The target is a DUF7344 domain-containing protein from Halobellus, or possibly a single domain of it. Its site is mostly helical, with hydrophobic residues among charged ones, and takes in nearby loops and a short strand.

Target sequence: MVYSRNGADSSAERREDSEQLADDQLYQALASRTRRRLLFFLLDEKESTVETVATVLAGWNADETGSMSTAADRDKILLELSHNHLPRLEEAGLLSYDRQGGDLRIERLDPLLAALVSKSVDSERMPES

The binder is an antibody Fv with a heavy chain (HC) and a light chain (LC), each numbered sequentially. Binder residues carry a chain label, and unlabelled residues are the target's. Structures and outcomes alike are computed rather than measured, so every statement about binding rests on a prediction of the interface.

The starting design, our initial lead: VH: EVQLQQSGAELVRPGALVKLSCKASGFFFFINRIHWVKQRPEQGLELIGWIKFLDGETIYDPKFQDKASITADTSSNTAYLQLSSLTSEDTAVYYCARTGSGFLDYWGQGTTLTVSS VL: DIKMTQSPSSMSASLGESVTITCKASRDVYGALSWYQQKPWKSPKTLIYYYSNLADGVPSRFSGSGSGQDYSLTISSLESDDTATYYCLQSYGEPWTFGSGTKLELK

A model of the two together, with the target as the first chain:
Amino acid sequence: MVYSRNGADSSAERREDSEQLADDQLYQALASRTRRRLLFFLLDEKESTVETVATVLAGWNADETGSMSTAADRDKILLELSHNHLPRLEEAGLLSYDRQGGDLRIERLDPLLAALVSKSVDSERMPES
Amino acid sequence: EVQLQQSGAELVRPGALVKLSCKASGFFFFINRIHWVKQRPEQGLELIGWIKFLDGETIYDPKFQDKASITADTSSNTAYLQLSSLTSEDTAVYYCARTGSGFLDYWGQGTTLTVSS
Amino acid sequence: DIKMTQSPSSMSASLGESVTITCKASRDVYGALSWYQQKPWKSPKTLIYYYSNLADGVPSRFSGSGSGQDYSLTISSLESDDTATYYCLQSYGEPWTFGSGTKLELK
């Protein structure tokens, strides 16, 4: 089996397993609406804090329902980020998360991932009916 | 639906000050930025700068740093472009555009500014 | 500032032909490049984001490619409706910067 670094063979087929594994890791990272929204926000921000992200996500949820965001809403999201979403994203190599200070820094996403995240958020506006 | 509705055409004298508006609707504005873009007659597009609704942070192209002031009013979902010390070089169409995360995905209709003595 | 060199500045082509417009950045922009179409008296319209992804409603005869500093927009099977000015935009570095534009006329 030969990778496509100037290989003489059909290197596209040889790289298929690597691209599929990367696709599986990508899909797993993107399987959560919360993680897609988090990545969307951080694509332009680059750095933020867990508290800021929790506030933005709570506000985003409230905006969808025409309601007001509460401190309880934000606190629930903060816990979900800390215990679930941020560890998953960090393990996937998509961001670094300083648990002591709550600082977040996104790794620069490759263009395919950035396009998928952007498309995902744009598609949320489509009605389910 | 996403809409960016810009204020109407302006005819002003040299040395004056003008404030253009861009009202946003149909999206959660705290996750987006509003860019302002200048286009002189028969010329290309130039980015002036942007503002975040989240915290009011702005970035300007250095060419516009002494000319333009970008602000926002979150209670009305409106971004503003203020231009000062107007000259004939400021005669242009000014667009606002929403950032869709690394590109401009929705555009306002443009506001024509004419600076005439 | 990242300088965008767009070429050609203008071109004429016949219906049904293909044309290619290029943008060269003064440094790597890592695929953070988008393409816009502007018809006379109209606002720009987004065609392509992240160098190769078609925006919703854009016909598949538009395509984008490139990497690093060098990017291209190709329009195949030209139609009269494609008469417009085309711009690239890099969004890797602040300030974001447009290419100078390419005016395409059918004839």
């Amino acid at each position: 089996m030969v990778y496509s670094r100037n290989g003489a063979d059909s290197s596209a087929e040889r790289r298929e397993d690597s691209e599929q594994l990367a696709d599986d890791q990508l899909y797993q990272a993107l399987a959560s609406r919360t993680r897609r929204r988090l990545l969307f926000f951080l694509l332009d921000e680059k750095e933020s804090t867990v508290e800021t992200v929790a506030t933005v996500l709570a506000g985003w949820n409230a905006d969808e329902t025409g309601s007001m965001s509460t401190a309880a809403d934000r606190d629930k999201i903060l816990l979900e980020l800390s215990h679930n979403h941020l560890p998953r994203l960090e393990e996937a190599g998509l961001l670094s998360y300083d648990r002591q200070g709550g600082d977040l820094r996104i790794e620069r996403l490759d263009p395919l991932l950035a396009a998928l995240v952007s498309k995902s958020v744009d598609s949320e506006r489509m009605p389910e009916s | 639906e996403v809409q960016l509705q810009q204020s109407g055409a302006e005819l002003v004298r040299p040395g004056a000050l003008v404030k253009l508006s861009c009202k946003a609707s149909g999206f959660f504005f705290f996750i987006n930025r509003i860019h302002w873009v200048k286009q002189r007659p028969e010329q290309g597009l130039e980015l002036i700068g942007w503002i975040k609704f989240l915290d009011g942070e702005t970035i300007y192209d250095p060419k516009f740093q002494d000319k333009a002031s970008i602000t926002a009013d979150t209670s009305s979902n409106t971004a503003y472009l203020q231009l000062s010390s107007l000259t004939s070089e400021d005669t242009a169409v000014y667009y606002c555009a929403r950032t869709g995360s690394g590109f401009l995905d929705y555009w306002g209709q443009g506001t024509t500014l004419t600076v005439s003595s | 500032d990242i300088k965008m060199t767009q070429s050609p500045s203008s071109m004429s082509a016949s219906l049904g032909e293909s044309v290619t417009i290029t943008c060269k950045a003064s440094r790597d922009v890592y695929g953070a490049l988008s393409w816009y179409q502007q018809k006379p008296w109209k606002s720009p319209k987004t065609l392509i984001y992240y160098y190769s992804n078609l925006a919703d409603g854009v016909p598949s005869r538009f395509s984008g490619s490139g990497s690093g500093q060098d990017y291209s927009l190709t329009i195949s099977s030209l139609e009269s409706d494609d008469t417009a000015t085309y711009y690239c935009l890099q969004s890797y570095g602040e300030p974001w910067t447009f290419g100078s534009g390419t005016k395409l006329e059918l004839k």

The first mutant pairs HC F to L at position 28 with LC Y to Q at position 30. HC F28 lies against G59, W60 and D63, and LC Y30 against R108. With these edits, the binder is expected to bind less tightly. HC L28 keeps only W60, and LC Q30 just grazes L109. The binder shifts, bringing HC F30 onto G59 and W60 but losing packing at F41, D44 and A115. The smaller side chains probably cover less surface.

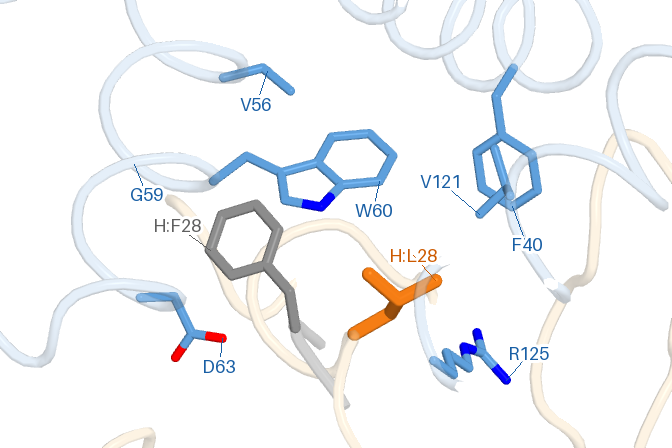
HC F to L at position 28 near G59, W60 and D63, with the old side chain gray, the new one orange and the target blue. Each close-up shows one of several predicted models, with close polar atoms joined by dashes; the text counts only contacts that most of the models share.

The next mutant has HC F to I at position 27, HC I to Y at 31, HC L to F at 54 and LC Y to L at 50. The old residues respectively graze D63, touch F40 and W60, touch F41 and V56, and cover P111, A114 and A115. Following these edits, predicted binding is far weaker. No reliable pose emerges. Larger rings may crowd the hydrophobic patch, but no edit is isolated.

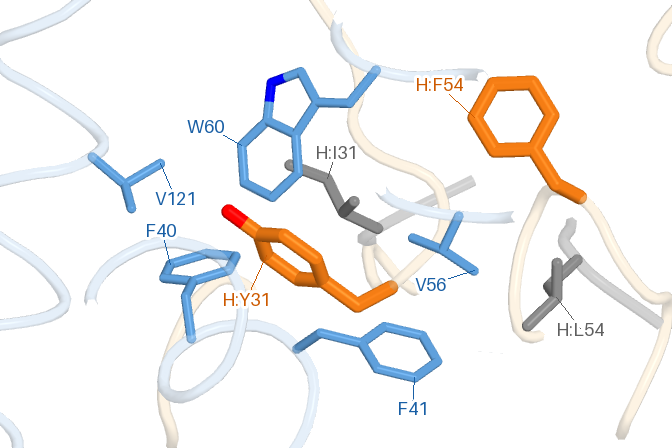
HC I to Y at position 31 and HC L to F at 54, overlaid on the lead's pose near F40, F41, V56 and W60.

Take HC Y to N at position 106 and LC D to W at 56. HC Y106 brushes D122 and R125, while LC D56 forms a salt bridge with K119 and sits near the like-charged D122. For this pair, modelled binding gets worse. Neither new residue keeps a steady contact, and losing the salt bridge plausibly outweighs any relief from repulsion.

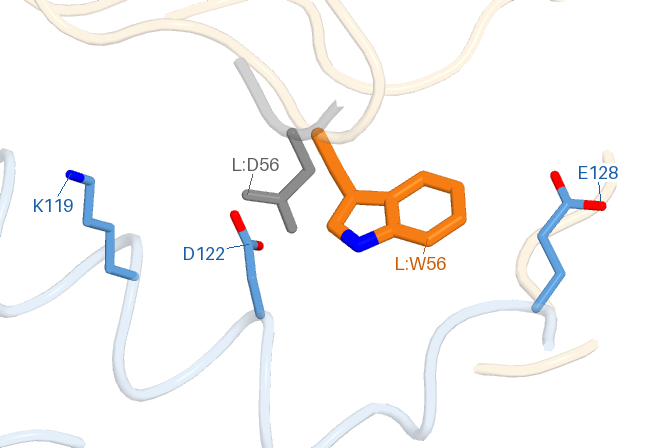
LC D to W at position 56 near K119 and D122.

Another mutant combines HC F to Y at position 28, HC S to T at 101, HC G to N at 102 and LC Y to P at 51. HC F28 lies on the W60 patch, HC S101 touches F40 and L43, the HC G102 backbone hydrogen-bonds to D44, and LC Y51 meets P111. With these edits, the binder is expected to bind much less tightly. Its placement becomes uncertain. Replacing glycine or introducing proline restricts a backbone, so either loop might be distorted.

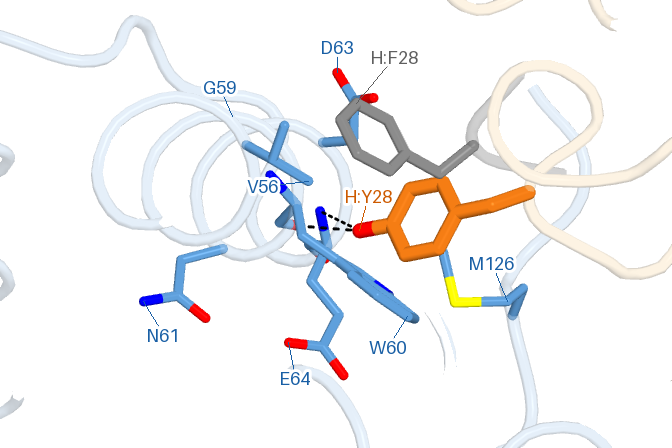
HC F to Y at position 28 near G59, W60 and D63.

HC F to L at position 28 returns, with HC K to R at 52, HC G to F at 100 and LC Y to F at 49. Beyond the W60 patch, this involves the HC K52 salt bridge to E45, a light touch of HC G100 on F40, and LC Y49 against A115. Following these edits, predicted affinity falls sharply. There is no dependable pose. A ring may not fit at HC position 100, though the other edits could contribute.

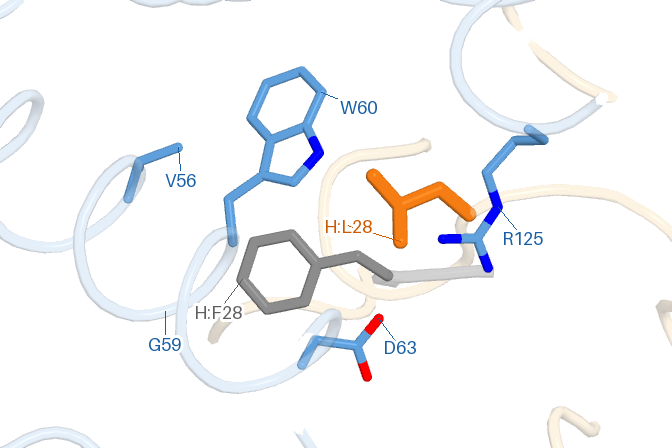
HC F to L at position 28 near V56, G59 and W60.

Consider LC N to I at position 53, where the asparagine rests on A115. When it comes to this edit, modelled binding gets much worse. The binder finds no settled position. We can infer that a branched, nonpolar side chain suits this spot poorly, even beside an alanine.

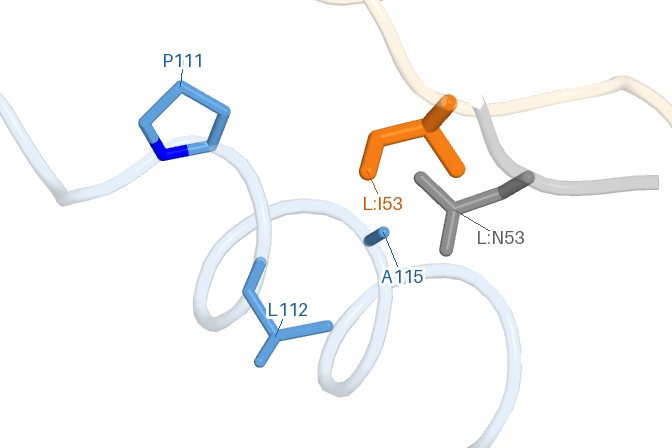
LC N to I at position 53 near P111, L112 and A115.

Next comes LC G to I at position 31, where the glycine hardly reaches P111. With this edit, the binder is expected to bind less tightly. LC I31 packs against L109, D110 and P111, but the binder moves. HC R33 trades its packing and backbone hydrogen bond at D44 for a salt bridge, and HC F28 leaves G59. In this background, the rearrangement seems to cost more than the new packing earns.

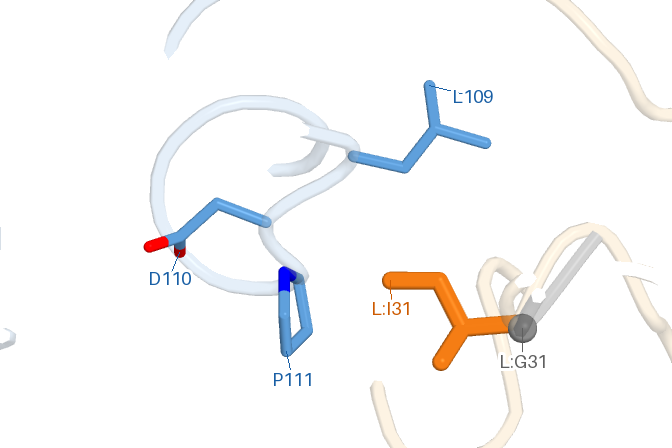
LC G to I at position 31 near L109, D110 and P111, with the old binder overlaid on the new pose.

Now take HC F to G at position 27 and HC T to P at 99, where the old residues only skim D63 and D44, respectively. Following these edits, predicted binding is far weaker. No convincing pose forms. Such light contacts cannot explain this, but glycine and proline may alter the shapes of the loops.

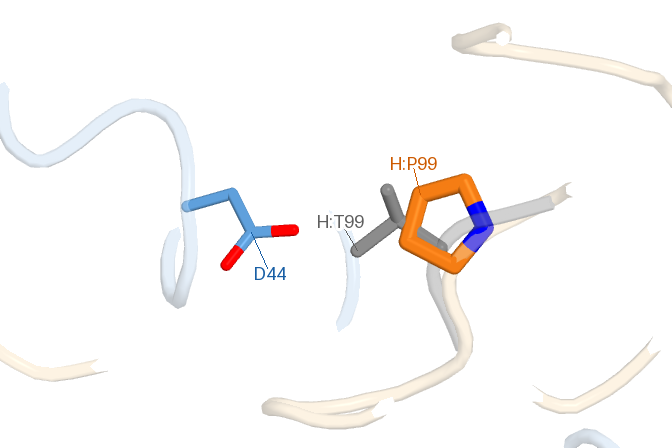
HC T to P at position 99 near D44, overlaid on the lead's pose.

The next mutant has HC G to H at position 102 and LC Y to E at 49, at the backbone hydrogen bond to D44 and the contact with A115. Here, modelled binding gets much worse. The pose is unresolved. Histidine may crowd the approach to D44, and glutamate puts a charge where a ring met nonpolar surface.

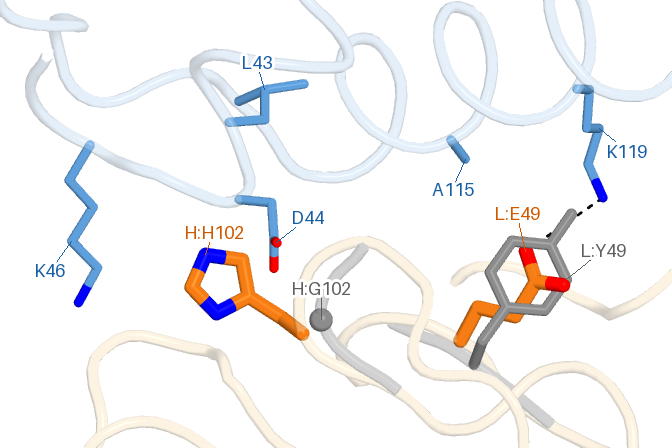
HC G to H at position 102 and LC Y to E at 49 near L43, D44, A115 and K119.

We turn to HC F to N at position 28, on the W60 patch, with HC F to Y at 103, which brushes S118. With this pair, the binder is expected to bind much less tightly. It has no trustworthy placement. Lost aromatic cover over W60 is one candidate cause, the added hydroxyl another.

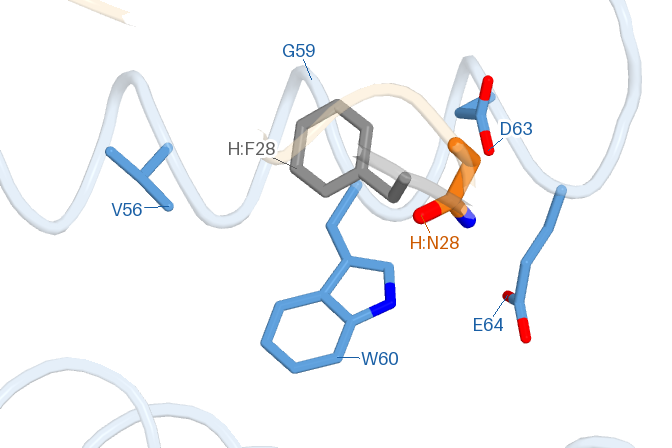
HC F to N at position 28 near G59, W60 and D63, overlaid on the lead's pose.

Another mutant carries HC N to Y at position 32, HC R to I at 33, and LC Y to M at both 30 and 50. HC N32 grazes F40, HC R33 hydrogen-bonds to the D44 backbone, LC Y30 meets R108, and LC Y50 spans P111, A114 and A115. Following these edits, predicted affinity drops steeply. No clear pose appears. Isoleucine cannot replace arginine's hydrogen bonding, but the blame may be shared.

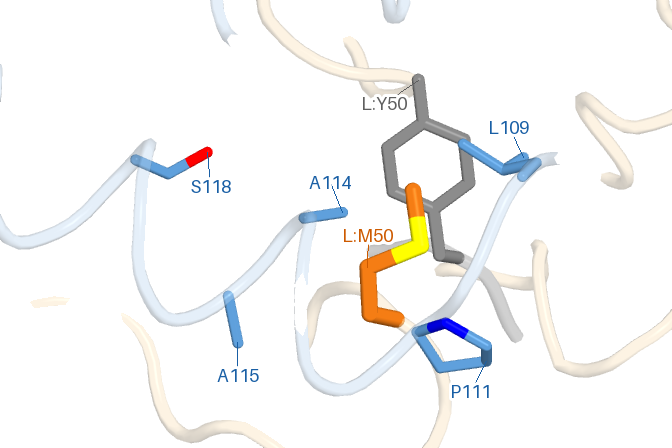
LC Y to M at position 50 near P111, A114 and A115.

Now HC F to N at position 28 comes alone, at the contact with G59, W60 and D63. For this edit, modelled binding gets much worse. Again the placement is uncertain. The edit suffices to upset the current lead, probably because this pose relies on a ring over W60.

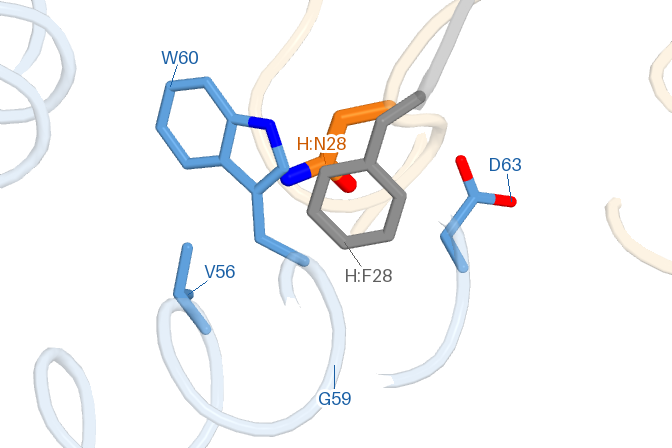
HC F to N at position 28 near V56, G59 and W60, overlaid on the lead's pose.

Consider HC N to R at position 32, where the asparagine scarcely meets F40. With this edit, the binder is expected to bind more tightly. HC R32 packs on F40 and forms a salt bridge with D122. Arginine likely suits the spot because its long side chain can lie along a ring and still deliver a charge. This mutant becomes the current lead.

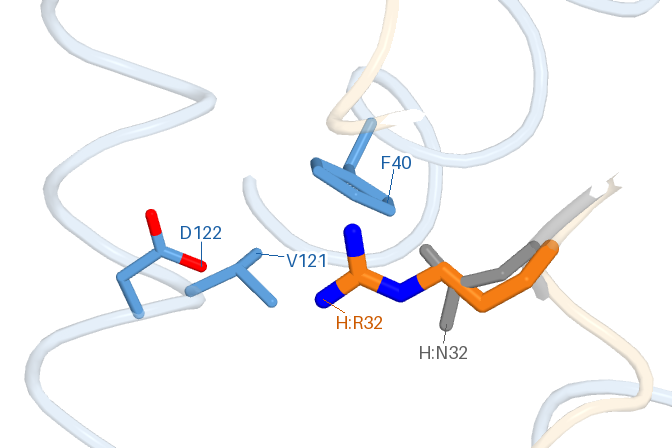
HC N to R at position 32 near F40, V121 and D122.

On that lead come HC R to K at position 32, HC L to M at 54, HC G to D at 102 and LC N to G at 53. The old residues respectively engage F40 and D122, F41 and V56, D44, and A115. Following these edits, predicted binding is far weaker. No firm pose remains. An aspartate beside D44 could be repelled, and lysine cannot be judged in such company.

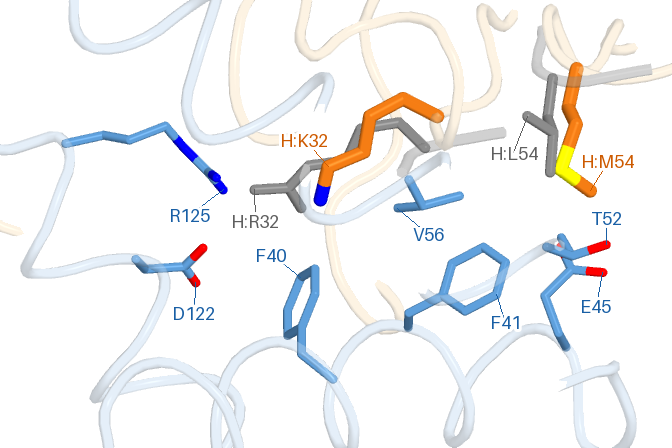
HC L to M at position 54 and HC R to K at 32 near F40, F41, V56 and D122.

Next are HC S to G at position 101 and LC S to N at 52. HC S101 touches F40 and L43 and hydrogen-bonds to the F40 backbone, while LC S52 has no lasting contact. Here, modelled binding gets better. HC G101 only skims F40, L43 and D44, and LC N52 still makes no steady contact. HC T99 now packs on D44, but HC R32 loses its salt bridge and LC D56 nears D122. The contacts do not explain the gain, though glycine may let the loop relax. Both edits pass into the current lead.

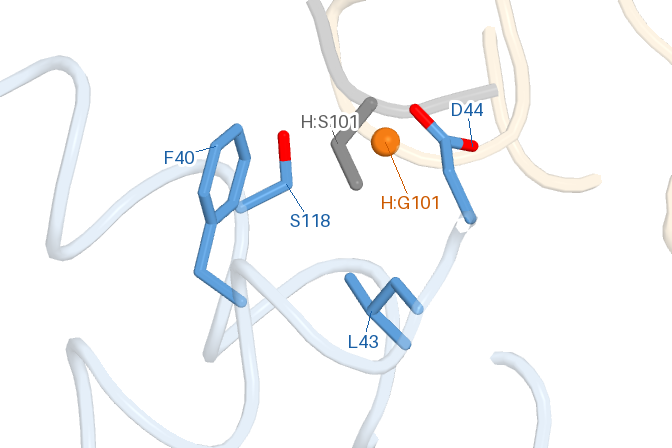
HC S to G at position 101 near F40, L43 and D44.

Now combine HC F to N at position 28 with LC Y to E at 30, LC G to I at 31 and LC A to Y at 32. The old residues respectively cover the W60 patch, touch R108, graze P111 and make no steady contact. With these edits, the binder is expected to bind more tightly. LC E30 still meets R108, LC I31 packs on L109 and P111, and LC Y32 reaches L43 and K46. The pose shifts, leaving HC N28 barely in touch while HC F30 takes over G59, W60 and D63. Two of these edits lowered predicted binding alone in the starting design, so context evidently matters. The new LC packing may support the shifted pose, but no single edit can claim the credit. All four are kept.

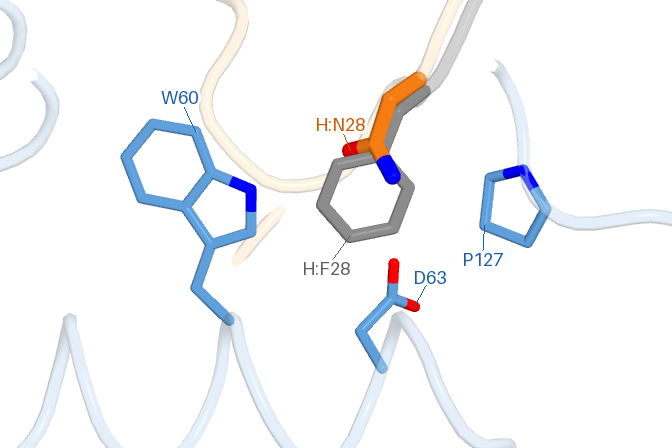
HC F to N at position 28 near W60, D63 and P127, with the old binder overlaid on the new pose.

This mutant is the best overall, with a confidently modelled interface and predicted binding far stronger than at the start.

Final design: VH: EVQLQQSGAELVRPGALVKLSCKASGFNFFIRRIHWVKQRPEQGLELIGWIKFLDGETIYDPKFQDKASITADTSSNTAYLQLSSLTSEDTAVYYCARTGGGFLDYWGQGTTLTVSS VL: DIKMTQSPSSMSASLGESVTITCKASRDVEIYLSWYQQKPWKSPKTLIYYYNNLADGVPSRFSGSGSGQDYSLTISSLESDDTATYYCLQSYGEPWTFGSGTKLELK

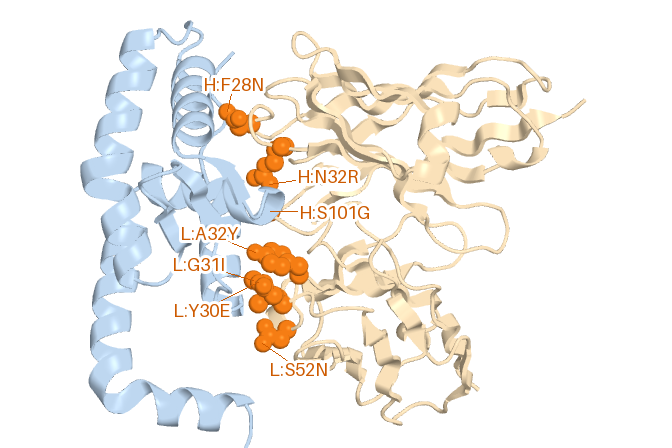
The whole final complex, with the target pale blue, the binder pale orange and side chains that differ from the start as orange spheres.

What does this target want? The predictions favor hydrophobic cover over F40, F41, V56 and W60, supplied by HC F30, HC I31 and HC L54. They favor positive charge toward D44, E45 and D122, from HC R32, HC R33, HC K52 and HC R98. Of these, HC R32 has the clearest support, and its salt bridge is back in the final model. Glycines at HC 100 to 102 lie close to the target, with backbone hydrogen bonds to S118 and D44.

On the other chain, the predictions favor tyrosines at LC 49 to 51 over P111, A114 and A115, and LC N53, which finally hydrogen-bonds to the P111 backbone. LC I31 and LC Y32 add packing as part of a combination, while LC D28 and LC D56 pair with R108 and K119. Avoid isoleucine at LC 53, and avoid removing the ring from W60 unless another can replace it. Bulk at HC 100 or 102 and prolines in the contact loops also look risky, though they appear only alongside other edits.